User: The target is an OmpA family protein from an unclassified Flavobacterium.

Target sequence: KIIYFDLDKSFIRPDDALELVKIVDVMEQNPTMEIDVRSHTDCRQTAAYNAALSDRRAKSTMAWLISKGIAKNRLTGKGYGESQLVNDCGCEPTNQSNCSEEQHQANRRSEFIITKL

Starting antibody Fv, numbered sequentially along each chain: VH: DVQLQESGPSLVKPSQTLSLTCSVTGDDIGLTFWSWIRKFPGNRLEYMGYVDDKGSAKYNPSLKSRISITRDTSKNQYYLDLNSVTTEDTATYYCANISGRYWGQGTLVTVSA VL: DIVLTQSPATLSVTPGNSVSLSCRASQSVSIFLHWYQQKSHESPRLLIKYASIRNSGIPSRFSGSGSGTDFTLSINSVETEDFGMYFCQQTNAFPFTFGGGTKLEIK

Expert: All structures and outcomes here come from computational prediction, so real binding may differ.

User: What does heavy-chain T32S do?

Expert: It ranks about level with the parent sequence. In CDR-H1, T32 hydrogen-bonds to the backbone of G69 in a target loop, whereas serine only grazes that residue. The bond appears dispensable, and threonine stays.

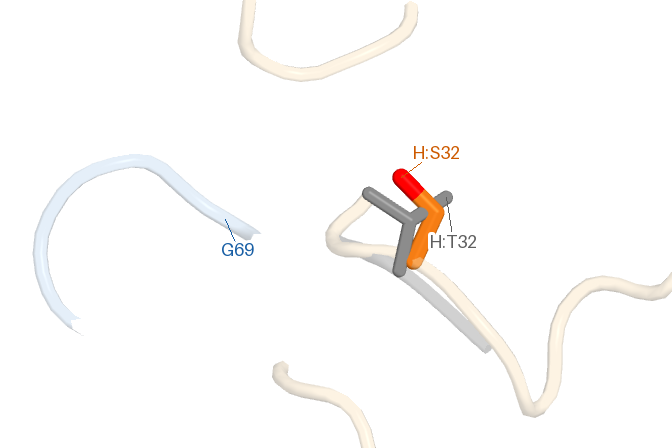
Heavy-chain T32S beside target G69, with the old side chain gray, the new one orange and target residues blue. Throughout, dashed lines are the polar contacts of just the one model drawn; the text goes by what most predictions agree on, which may be fewer bonds.

User: How about heavy-chain S99K, in CDR-H3?

Expert: It is predicted to be severely damaging. S99 hydrogen-bonds to target E28, but the lysine mutant has no reliably modelled pose. Although its charge complements glutamate, lysine may be too long for this spot.

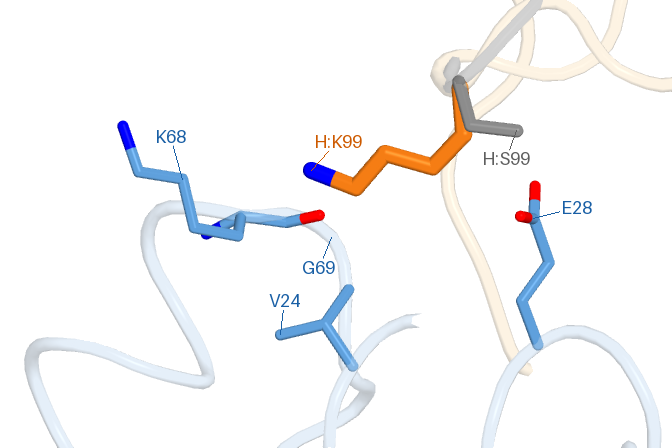
Heavy-chain S99K overlaid on the parent's pose, with target V24, E28, K68 and G69.

User: And heavy-chain N97S in the same loop?

Expert: This mutant comes out behind in the prediction. N97 also hydrogen-bonds to target E28, and the shorter serine may not reach it. That is only an inference, since the mutant's placement is uncertain.

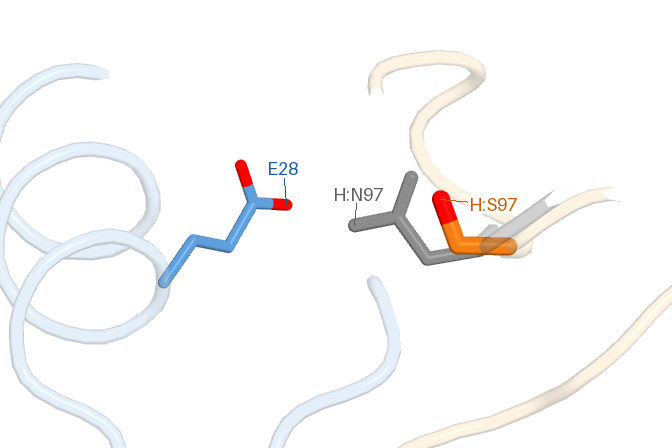
Heavy-chain N97S with target E28.

User: What happens with heavy-chain T32M?

Expert: It is predicted to be tolerated, with no real gain. Methionine trades the hydrogen bond to target G69 for packing against target E28, while light-chain I53 settles against target V21. These changes may offset each other, and the parent sequence stands.

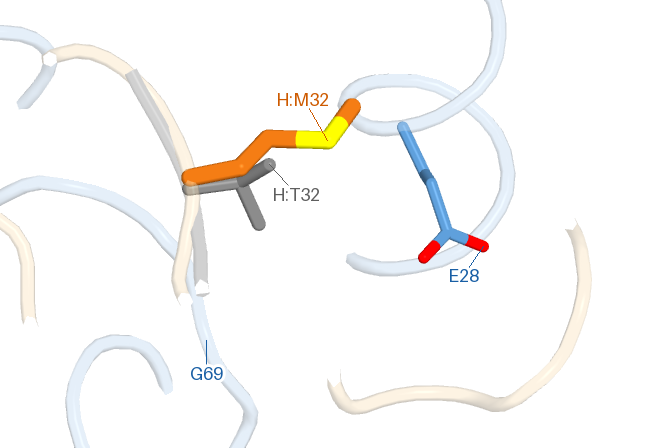
Heavy-chain T32M with target E28 and G69.

User: What about heavy-chain L31K, also in CDR-H1?

Expert: It ranks worse. L31 makes a backbone-to-backbone hydrogen bond with target A71 and lies against target R74. Lysine gives no dependable pose, perhaps because it brings a positive charge close to that arginine.

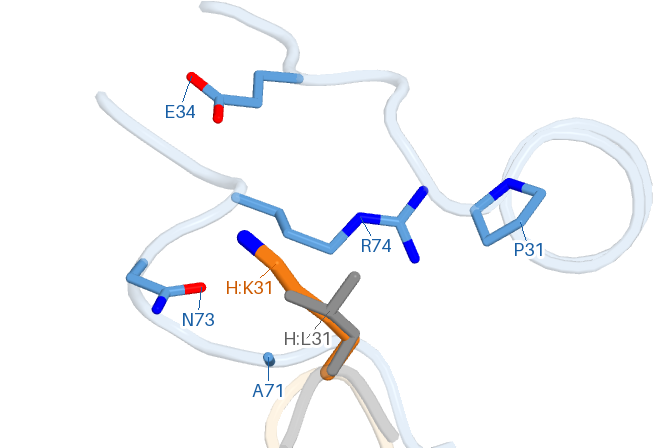
Heavy-chain L31K with target P31, E34, A71, N73 and R74.

User: And heavy-chain L31S?

Expert: This substitution is computed to be favorable and joins the parent sequence. The backbone bond to target A71 survives, and leucine's packing on target R74 gives way to a hydrogen bond from the binder's backbone. A small, uncharged side chain may let the loop approach more comfortably.

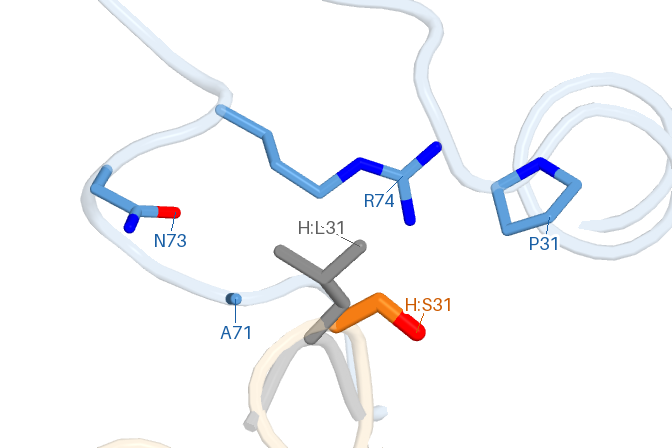
Heavy-chain L31S with target P31, A71, N73 and R74.

User: How does heavy-chain T32H fare on that background?

Expert: It falls far behind in the prediction. Threonine's hydrogen bond to target G69 is replaced by no trustworthy arrangement. Serine and methionine give up that bond harmlessly in the starting design, so the likelier problem is fitting a rigid ring here.

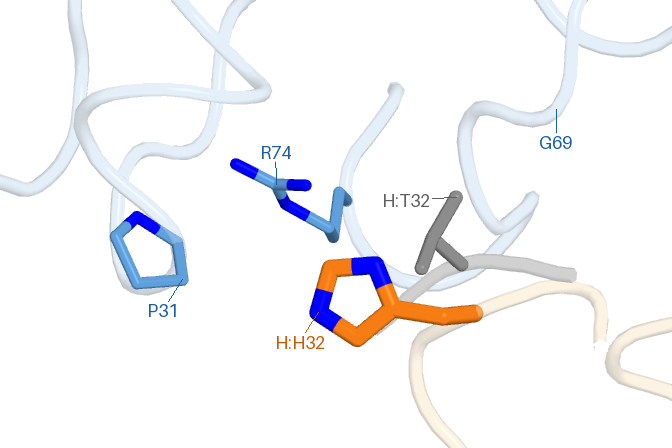
Heavy-chain T32H with target P31, G69 and R74.

User: What about heavy-chain G30L?

Expert: The prediction is essentially unchanged. Glycine and leucine alike only brush target A71, so the added hydrophobic bulk seems to find nothing to cover at this CDR-H1 position. Glycine is retained.

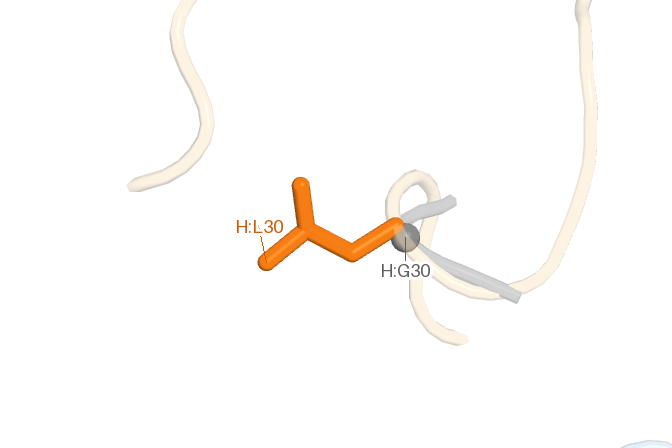
Heavy-chain G30L, with no target residue near enough to be drawn.

User: What does heavy-chain N97R do?

Expert: It is computed to be strongly unfavorable. Where asparagine hydrogen-bonds to target E28, arginine leaves the complex without a convincing pose. Taken with the serine mutant, this suggests that asparagine's size and geometry matter more than an opposite charge.

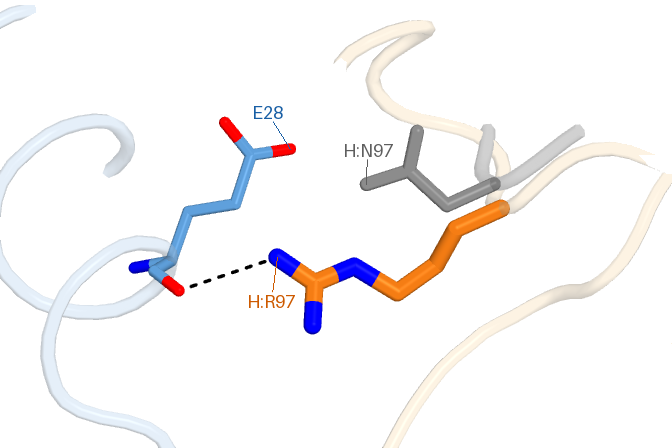
Heavy-chain N97R with target E28.

User: How about light-chain I53M, in CDR-L2?

Expert: It comes out ahead in the prediction and is carried forward. Isoleucine makes only glancing contact with target V21, while methionine packs against K22 and D25 on the same target helix. Its longer, flexible chain plausibly reaches the nonpolar portions of those charged residues.

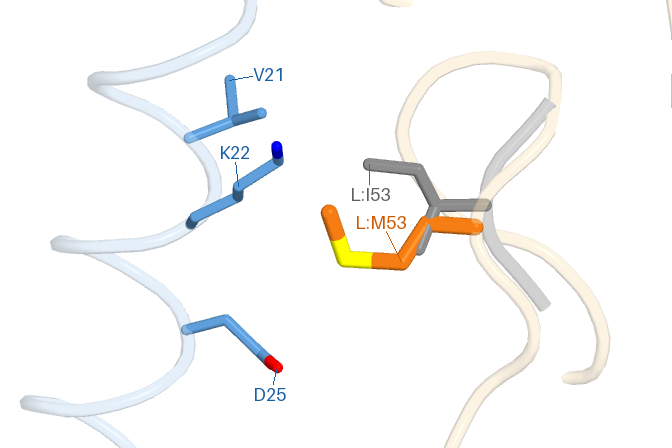
Light-chain I53M with target V21, K22 and D25.

User: And heavy-chain S99R?

Expert: It ranks much worse. In place of serine's hydrogen bond to target E28, arginine forms a salt bridge with it, packs on target V24 and E28, and hydrogen-bonds to the backbone of target K68. These attractive contacts do not explain the result. As with lysine, a long, positive side chain may be hard to accommodate.

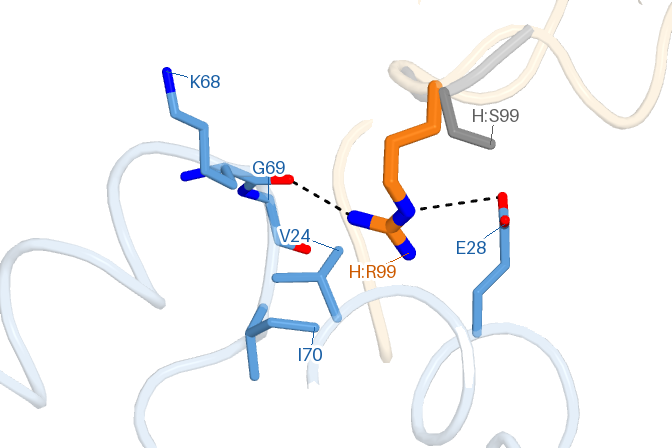
Heavy-chain S99R with target V24, E28, K68, G69 and I70.

User: What happens with heavy-chain D27L, in CDR-H1?

Expert: It is predicted to be tolerated but no better, so aspartate remains. Either residue rests against target P31. Heavy-chain S31 loses its hydrogen bonds to target A71 and R74 in this mutant, which suggests that those particular bonds are not essential.

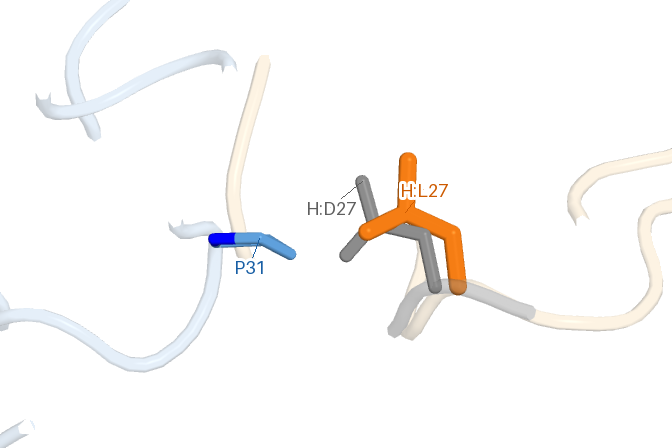
Heavy-chain D27L with target P31.

User: What about heavy-chain Y102R, in CDR-H3?

Expert: The mutant is inferior by the score. Neither residue touches the target consistently, but contacts change elsewhere. Heavy-chain S99 gains packing on target E28, while heavy-chain N97 loses its hydrogen bond to it. Heavy-chain S31 also loses its backbone bond to target A71, and heavy-chain F33 its packing on target I66. Tyrosine may therefore help position the binding loops.

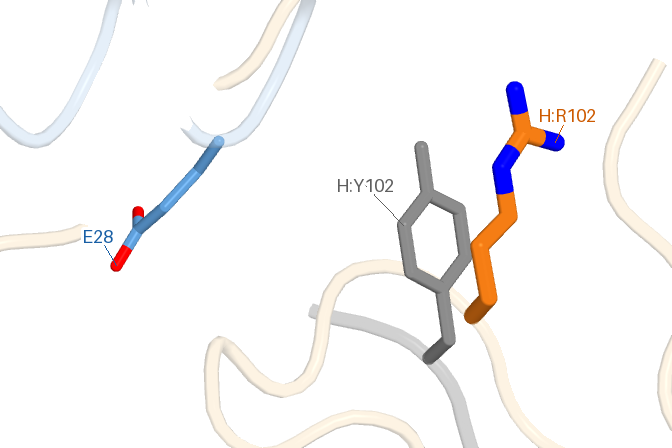
Heavy-chain Y102R with target E28.

User: And heavy-chain S31G?

Expert: It is computed to be unfavorable. Serine's backbone hydrogen bonds with target A71 and R74 give way to faint contacts with those residues and target G69. Glycine may leave the loop too flexible, so smallness alone does not seem to account for serine's advantage.

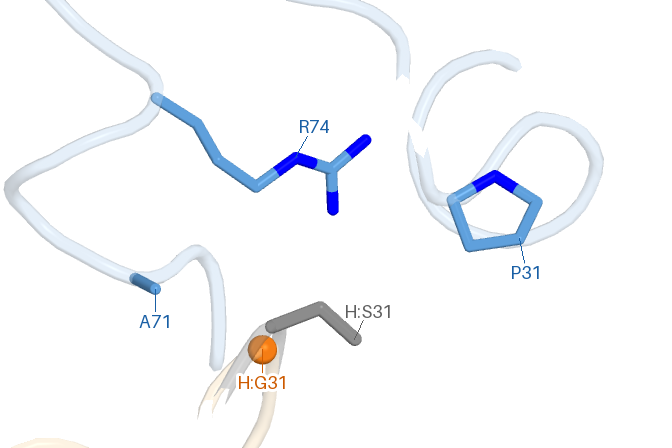
Heavy-chain S31G with target P31, A71 and R74.

User: How does light-chain Y50F do, in CDR-L2?

Expert: It is predicted to be advantageous and enters the parent sequence. Both rings pack on target V21, and dropping the hydroxyl may suit that nonpolar contact.

The pose also shifts, so the gain may not be local. Heavy-chain S31 exchanges its hydrogen bonds with target A71 and R74 for packing on A71 and a backbone-to-backbone bond with target K72. Heavy-chain T32 gains a hydrogen bond to the backbone of target I66, and heavy-chain D27 leaves target P31.

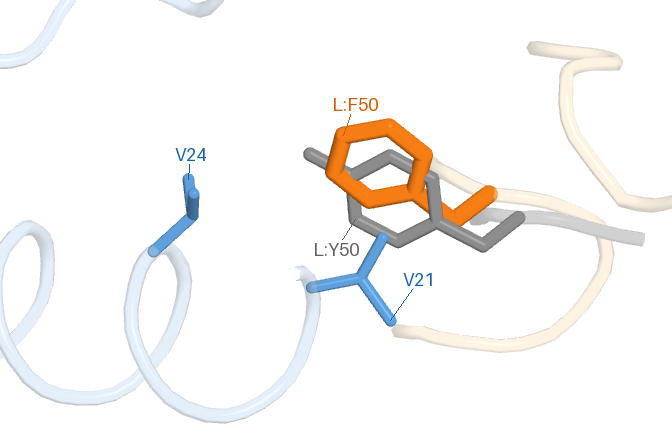
Light-chain Y50F with target V21 and V24.

User: What about light-chain I31S, in CDR-L1?

Expert: It ranks worse, so isoleucine stays. I31 packs against target L18 and V21, whereas serine scarcely reaches L18. A small polar residue probably leaves this hydrophobic patch of the helix poorly covered.

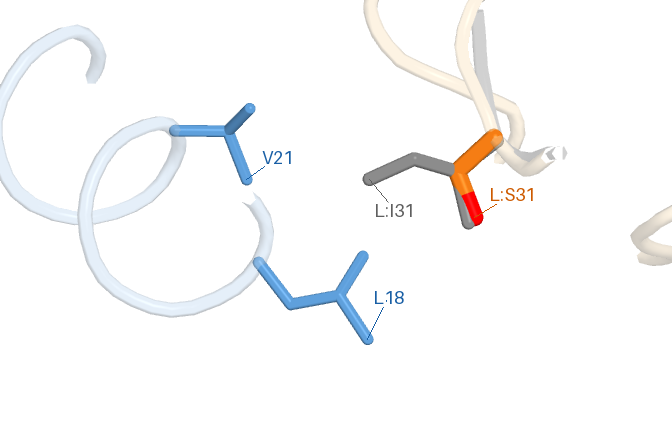
Light-chain I31S with target L18 and V21.

User: Which design is best overall?

Expert: The one combining heavy-chain L31S with light-chain Y50F+I53M. It ranks far better than the start, and its predicted interface is of moderate confidence.

Final sequence: VH: DVQLQESGPSLVKPSQTLSLTCSVTGDDIGSTFWSWIRKFPGNRLEYMGYVDDKGSAKYNPSLKSRISITRDTSKNQYYLDLNSVTTEDTATYYCANISGRYWGQGTLVTVSA VL: DIVLTQSPATLSVTPGNSVSLSCRASQSVSIFLHWYQQKSHESPRLLIKFASMRNSGIPSRFSGSGSGTDFTLSINSVETEDFGMYFCQQTNAFPFTFGGGTKLEIK

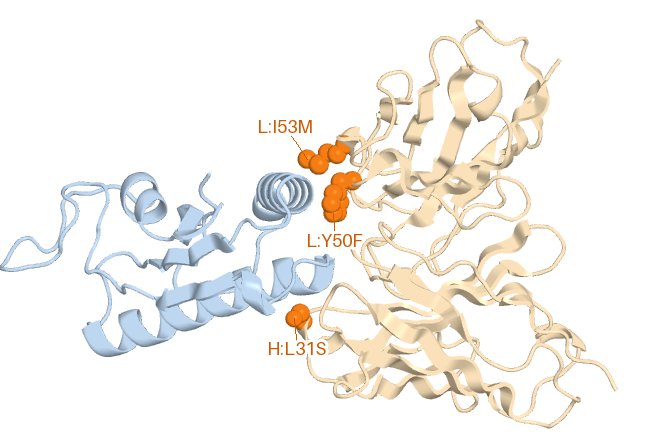
The whole final complex, with the target pale blue, the binder pale orange and side chains that differ from the start as orange spheres.

User: What does this target want from a binder?

Expert: The predictions favor nonpolar light-chain residues along the target helix bearing L18, V21, K22 and D25: branched I31, aromatic F50 and flexible M53. Light-chain F32 also packs on target W64, and light-chain K49 forms salt bridges with target D25 and E28, though neither is varied here.

Across the target's I66 to K72 stretch, they favor small, polar heavy-chain S31, which bonds through its backbone, while heavy-chain position 32 accepts threonine, serine or methionine. Heavy-chain F33 and I98 add packing, and heavy-chain D53 pairs with target K72, again without being varied.

Near target E28, the predictions favor keeping compact, neutral heavy-chain N97 and S99, although their hydrogen bonds are not among the final pose's contacts. They also favor retaining heavy-chain Y102. The choices they disfavor in the heavy chain are lysine or glycine at 31, histidine at 32, serine or arginine at 97, lysine or arginine at 99, and arginine at 102, along with serine at light-chain 31. Even beside an acidic target residue, the predictions appear to favor a good fit over added positive charge.